# Mutating a helical minibinder against a Thermotogota regulator

The target is a putative transcriptional regulator from Thermotogota, possibly one domain of the full protein.

Target sequence: MRNMRGSRMGMGRPWIELYLLLLIAEKPAHGYELSTRLEEFEVPIFSVGQMGNLYRVLSNIEEMGLITSEWDTEEAGPARKIYRITTPGLEYLKNAEMRIRRFRDNIDGFLKRIEQLKKV

Starting binder, 63 residues: GPPPERQKELFAEYRAEKERIMDAFDEEQARAGGNMTLEDELALHEKIHRNLLEAERAYKRAL

The two are predicted to dock like this:
């Protein structure tokens, strides 16, 4: 399937994958928690408060081996699927950190050159 | 257990069922347009978890 190229910031992966991996790495979580936490980010890719494809993205990153899941089935409560980060998932985040820092530095350079125009 | 050809069919059926369940979740969420109460949103997530669990259990029983 074609990727959401407008949401990638030049990184080759959609931002939603990276944010979900980060949230899961911070602590194991279910989908409802993840959808709520994702809305807290001020990134344009989450416009209109919709997190469409949440469970599809979770399914995909699980198939890639970046997270695992297990069912939490309580006798009195509803079944919930708990996601946990894997070692490959942590490595993926470390590699993404390097790419994100590089991207940030490029933006910084661009802005500094705009600021130089104001010296006149 | 079922022969290898039937195992492949069962897996494909299982993946198709998961796709249908995820489609239903996305459709309900999009229909609400961000106007769900917290209670409605929680119920929607509980529904998809229940349906995914049932699909997984049915698949494992067929193997």
């Amino acid at each position: 399937m074609r990727n959401m190229r407008g949401s990638r910031m030049g990184m080759g992966r959609p931002w939603i994958e990276l944010y979900l991996l980060l949230l899961i790495a911070e602590k194991p979580a279910h989908g409802y928690e993840l959808s709520t936490r994702l809305e807290e980010f001020e990134v344009p890719i989450f416009s209109v408060g919709q997190m469409g494809n949440l469970y599809r993205v979770l399914s995909n990153i699980e198939e890639m081996g970046l997270i695992t899941s297990e069912w939490d089935t309580e006798e009195a409560g509803p079944a919930r699927k708990i996601y946990r980060i894997t070692t490959p998932g942590l490595e993926y985040l470390k590699n993404a950190e390097m790419r994100i820092r590089r991207f940030r530095d490029n933006i910084d350079g661009f802005l500094k050159r705009i600021e130089q125009l104001k010296k006149v | 257990g079922p022969p290898p050809e039937r195992q492949k069919e069962l897996f494909a059926e299982y993946r198709a069922e998961k796709e249908r369940i995820m489609d239903a979740f996305d459709e309900e969420q999009a229909r609400a347009g961000g106007n769900m109460t917290l209670e409605d949103e929680l119920a929607l997530h509980e529904k998809i978890h229940r349906n995914l669990l049932e699909a997984e259990r049915a698949y494992k029983r067929a193997l």

The target's site is largely helical, presenting aromatic Y32 and Y55 and charged R56 and E63, with W71, R80 and K81 on strands. The binder meets it with two helices. All structures and binding outcomes here are computational estimates, and none has been measured. Each round mutates the best design so far, called the reference.

## Round 1: M22→W, L53→I

Binder M22, in helix 1, rests against target Y55 and R56, while L53, in helix 2, lies on target W71. With these mutations, binding would probably be severely compromised. The variant cannot be placed reliably. Tryptophan may be too bulky, or branched isoleucine may fit W71 poorly.

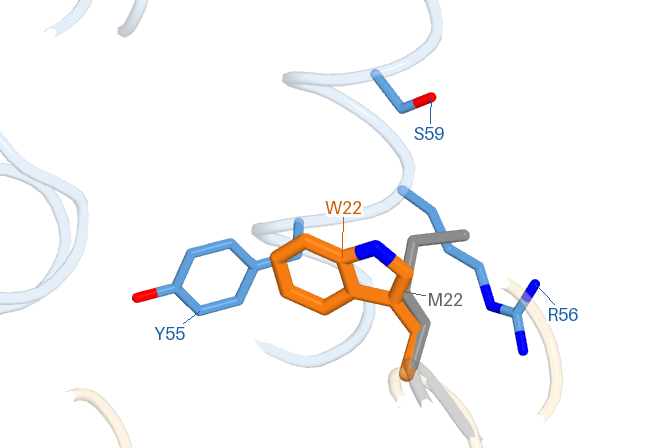
M22→W laid onto the reference pose, with the old side chain gray, the new one orange, and target Y55, R56 and S59 blue. The close-ups each come from a single predicted structure, whose polar contacts are dashed; the text goes by what most predictions agree on, which may be fewer bonds.

## Round 2: Q29→E, H45→F

Binder Q29, in helix 1, grazes target Q50, M51 and G52. In helix 2, H45 sits against target Y32 and Y55, hydrogen-bonding to Y55 and the Y32 backbone. The variant is predicted to underperform the reference. Its binding mode is uncertain. Phenylalanine cannot make histidine's hydrogen bonds, though the added charge at position 29 could also matter.

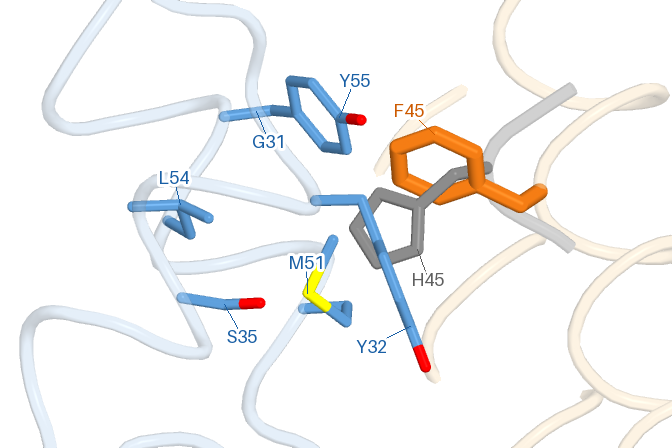
H45→F with target Y32, S35, M51 and Y55.

## Round 3: M22→E, L52→M

Binder M22 contacts target Y55 and R56, and L52, in helix 2, touches target W71. Computed binding deteriorates sharply versus the reference. No dependable complex emerges. Burying glutamate beside Y55 may cost more than attraction to R56 repays, but the effect of L52→M is not separable.

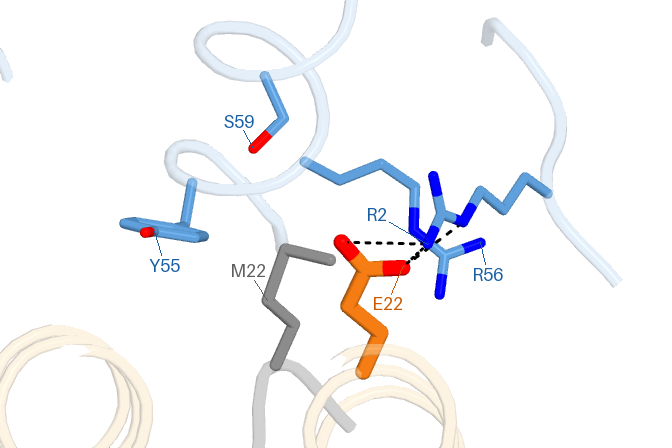
M22→E with target Y55, R56 and S59.

## Round 4: H45→F, E56→Y

Binder H45 hydrogen-bonds to target Y55 and the Y32 backbone, and binder E56, further along helix 2, to target W71. The prediction is a regression from the reference. The new contacts are unresolved. Both mutations alter hydrogen-bonding groups, so either could be responsible.

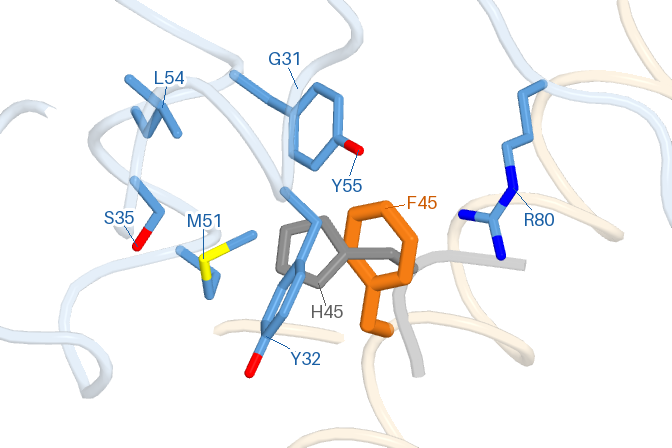
H45→F with target Y32, Y55 and R80.

## Round 5: I48→R, L53→R

On binder helix 2, I48 leans on target Y55 and L53 on target W71. With arginine at both positions, the reference is expected to remain by far the better binder. The variant finds no convincing placement, plausibly because long, charged side chains are poor substitutes for compact hydrophobic ones against these rings.

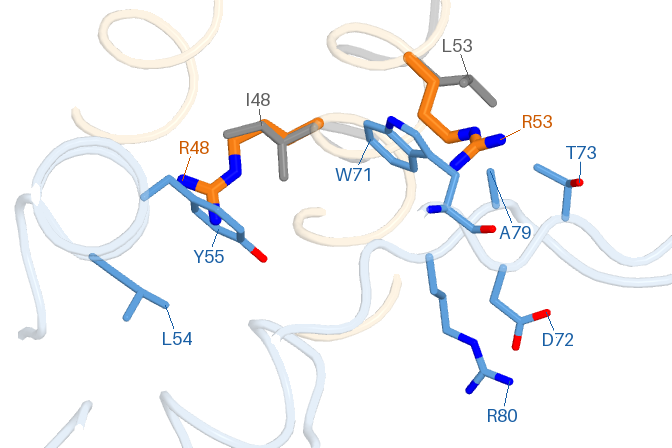
I48→R and L53→R laid onto the reference pose, with target Y55, W71 and R80.

## Round 6: L38→F, H49→D

In binder helix 2, L38 only brushes target Y32. Binder H49 lies among target Y55, W71 and R80 and hydrogen-bonds to Y55. With this pair, binding would probably be greatly improved.

F38 now packs against Y32, D49 keeps contact with W71, and binder E56 gains packing on W71. The broader ring may cover Y32 better, and aspartate may suit the positive surroundings of target R80 and K81, though neither mutation is tested alone. Both carry forward into the new reference.

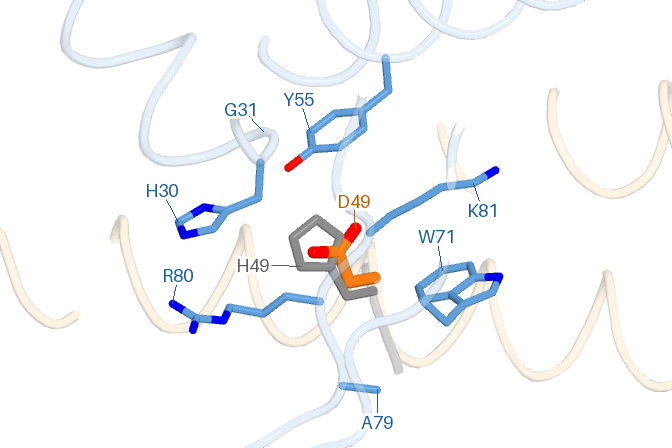
H49→D with target Y55, W71, R80 and K81.

## Round 7: H45→L

Binder H45 now nestles among target Y32, M51 and Y55, hydrogen-bonding to Y55. The leucine variant is predicted to fall far short of the reference. It yields no trustworthy structure of the complex. Leucine has neither a flat ring nor polar side-chain atoms, and this pocket may need both.

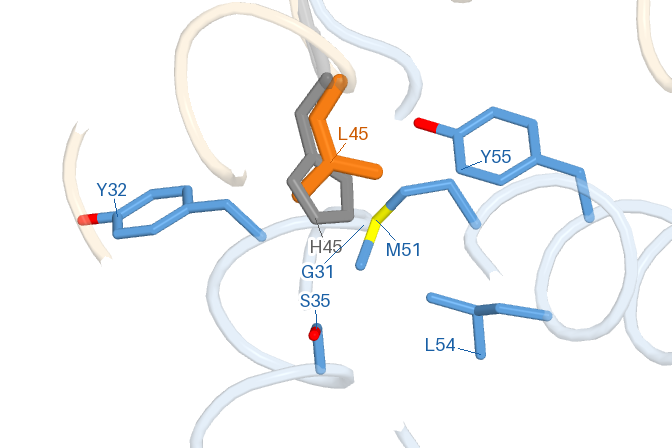
H45→L with target Y32, M51 and Y55.

## Round 8: F11→K, H45→F

Binder F11, in helix 1, skims target E63, while H45 holds its place among target Y32, M51 and Y55. Modelled binding deteriorates versus the reference.

K11 makes no lasting contact. F45 spreads across target G31, Y32, S35, M51, L54 and Y55, and binder D49 picks up a hydrogen bond to Y55. The wider packing may not make up for histidine's own hydrogen bond, although K11 could share the blame.

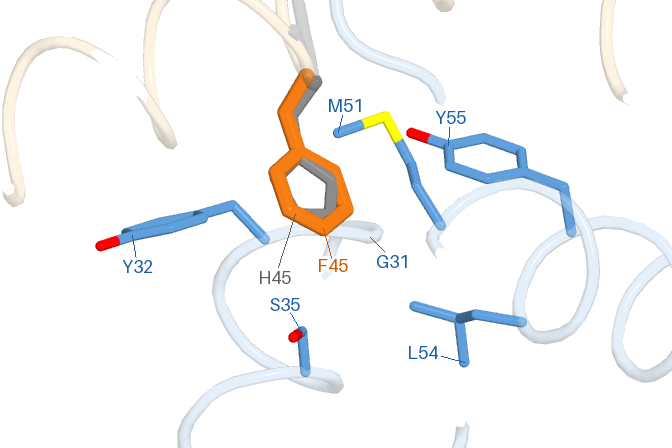
H45→F with target G31, Y32, S35, M51, L54 and Y55.

## Round 9: M22→T, D26→H

Binder M22 lies against target Y55 and R56. One turn along helix 1, D26 forms a salt bridge with R56 and a hydrogen bond to the target's G52 backbone. The computed result is a large regression from the reference. No clear docking arrangement results. Threonine is short and less suited to helices, and histidine removes a negative charge near R56, so both may contribute.

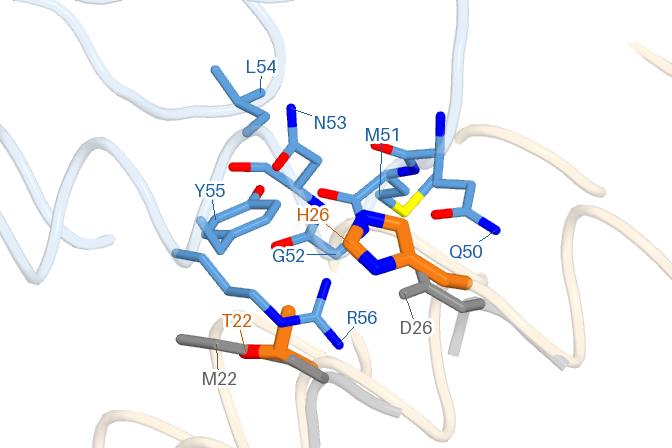
D26→H and M22→T laid onto the reference pose, with target G52, Y55 and R56.

## Round 10: M22→F

Binder M22, against target Y55 and R56, now changes alone. With phenylalanine there, the reference is expected to be outperformed.

F22 keeps both contacts and also reaches target S59. A flat, nonpolar ring probably fills this space better than methionine, without tryptophan's bulk, glutamate's charge or threonine's short reach. This variant becomes the reference.

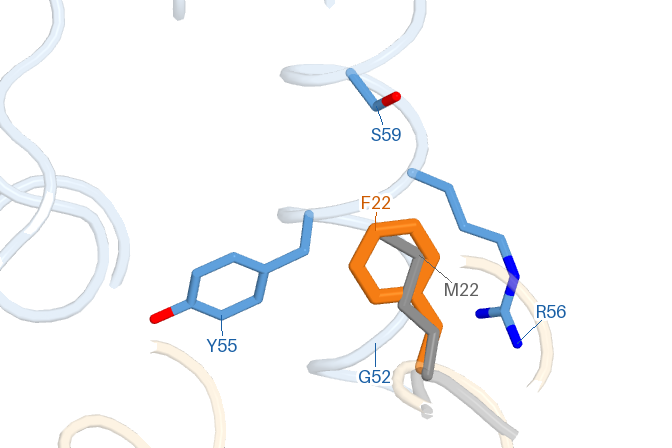
M22→F with target G52, Y55, R56 and S59.

## Round 11: H45→F

In this reference, binder H45 touches target Y32 and Y55 and hydrogen-bonds to Y55. With phenylalanine as the only change, binding would probably be compromised.

F45 adds contact with target G31, S35 and M51, and binder L52 reaches Y55, but the hydrogen bond is gone. Isolating the mutation suggests that a well-placed polar group is worth more here than extra nonpolar contact.

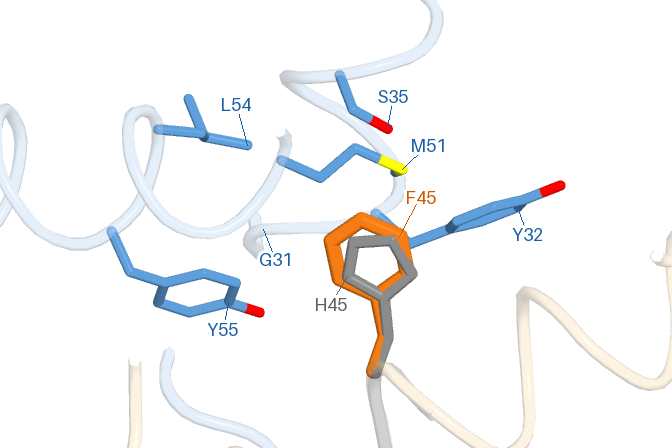
H45→F with target G31, Y32, S35, M51 and Y55.

## Round 12: F38→Y

Binder F38 rests on target Y32. The tyrosine variant is predicted to roughly match the reference.

Y38 makes the same contact, and binder R15 gains packing against target E63. The ring seems to do the work, with the hydroxyl adding little. The reference keeps F38.

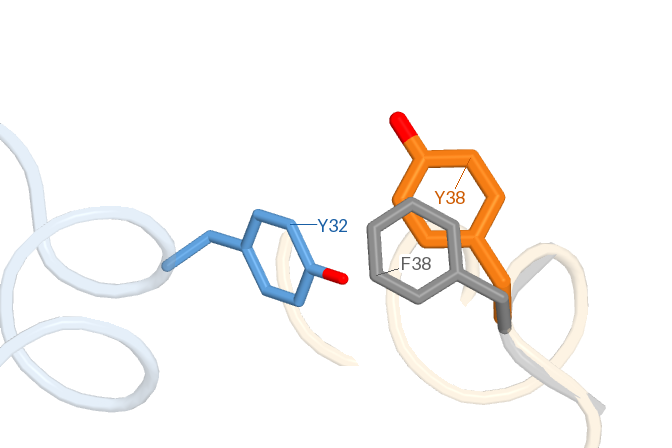
F38→Y with target Y32.

## Round 13: F25→A, D26→N

In binder helix 1, F25 covers target M51, G52 and Y55, while D26 pairs with target R56 and hydrogen-bonds to the G52 backbone. Predicted binding improves over the reference.

A25 only just reaches G52. N26 gives up the salt bridge but keeps the backbone bond, packs against target Q50 and G52, and hydrogen-bonds to target N53. Binder F22 gains contact with G52, and binder L44 and I48 with M51. Removing the ring may let its neighbours settle closer, while the amide can both donate and accept hydrogen bonds. Their separate effects are unknown, and both mutations carry forward.

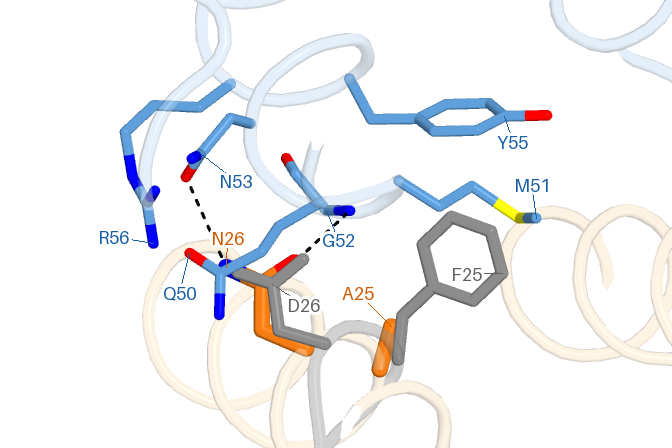
D26→N and F25→A with target Q50, M51, G52 and N53.

## Round 14: R15→L, E19→Q

On binder helix 1, R15 forms a salt bridge with target E63, and E19 both lies against and pairs with target R56. The prediction is a steep regression from the reference. The variant has no reliable bound position. Neither replacement is charged, so the loss of complementary charges is a likely cause.

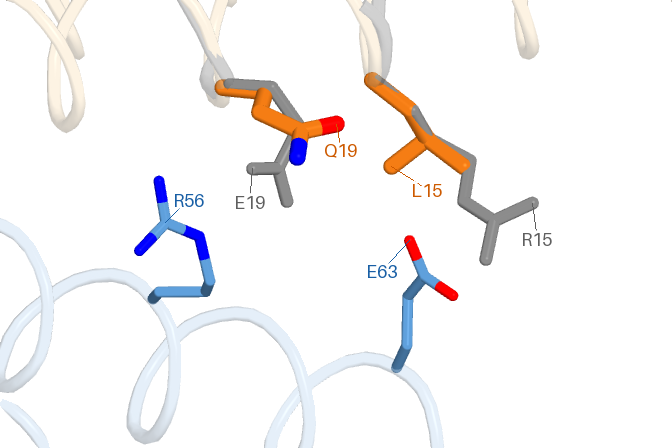
E19→Q and R15→L laid onto the reference pose, with target R56 and E63.

## Round 15: K18→S, I48→M

Binder K18, in helix 1, hydrogen-bonds to target S59, and I48 sits against target M51 and Y55. After these mutations, the reference is expected to be much the better binder. The variant's contacts cannot be assigned with confidence. Serine may be too short to reach S59, and flexible methionine may pack less firmly than isoleucine.

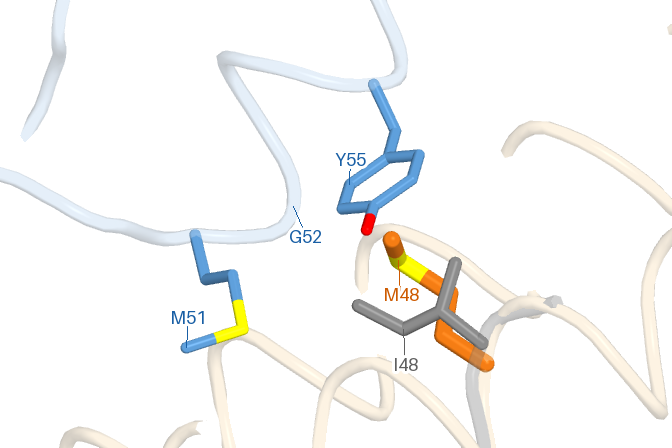
I48→M laid onto the reference pose, with target M51, G52 and Y55.

## Round 16: D23→Q, I48→W

Binder D23, in helix 1, makes a salt bridge with target R56, and I48 contacts target M51 and Y55. With both replaced, binding would probably be much weaker.

Q23 and W48 hardly meet those partners, and binder E19 loses its packing on R56. New contacts from binder K18 to target E63 and binder L52 to Y55 apparently do not compensate. Tryptophan may be too large to seat, and the lost charge may loosen the hold on R56.

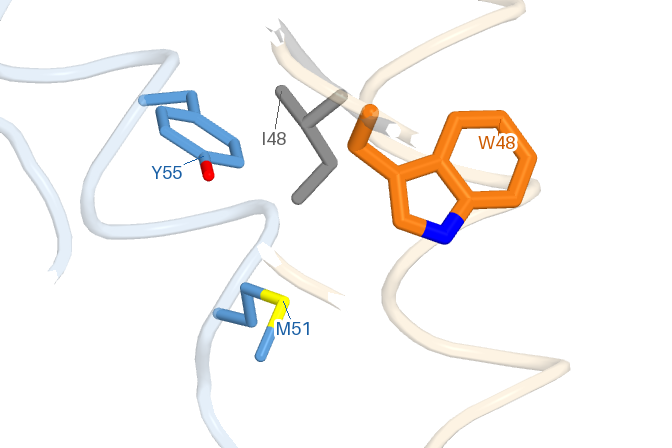
I48→W with target M51 and Y55.

## The best design and what the target favors

The best design is the round 13 variant, which carries M22→F, F25→A, D26→N, L38→F and H49→D. It is predicted to bind far better than the start, with a confidently modelled interface.

Final binder: GPPPERQKELFAEYRAEKERIFDAANEEQARAGGNMTFEDELALHEKIDRNLLEAERAYKRAL

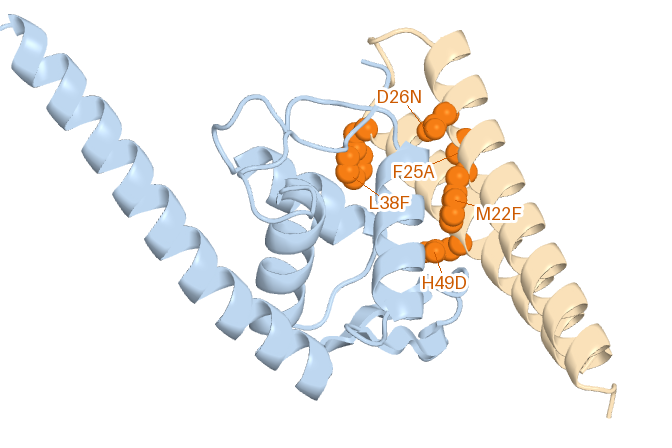
The whole final complex, with the target pale blue, the binder pale orange, and side chains that differ from the start as orange spheres.

On binder helix 1, the predictions favor complementary charges: R15 facing target E63, and E19 and D23 facing target R56, with K18 reaching target S59. Among them, phenylalanine at position 22 covers target Y55 and R56. A small residue at 25 together with asparagine at 26 suits the target's stretch from Q50 to N53.

On helix 2, they favor an aromatic ring at 38 against target Y32, and histidine at 45, which in the final model hydrogen-bonds to target S35 and Y55. Binder I48 supplies compact packing against target M51 and Y55. Binder L52 and L53 cover target W71, while acidic E46, D49 and E56 engage the target's R80 and K81 region.

The clearest thing to avoid is a nonpolar replacement for H45. On the evidence of paired mutations only, the predictions also disfavor neutralizing binder positions 15, 19 and 23, placing tryptophan, glutamate or threonine at 22, and putting a longer or bulkier side chain at 48.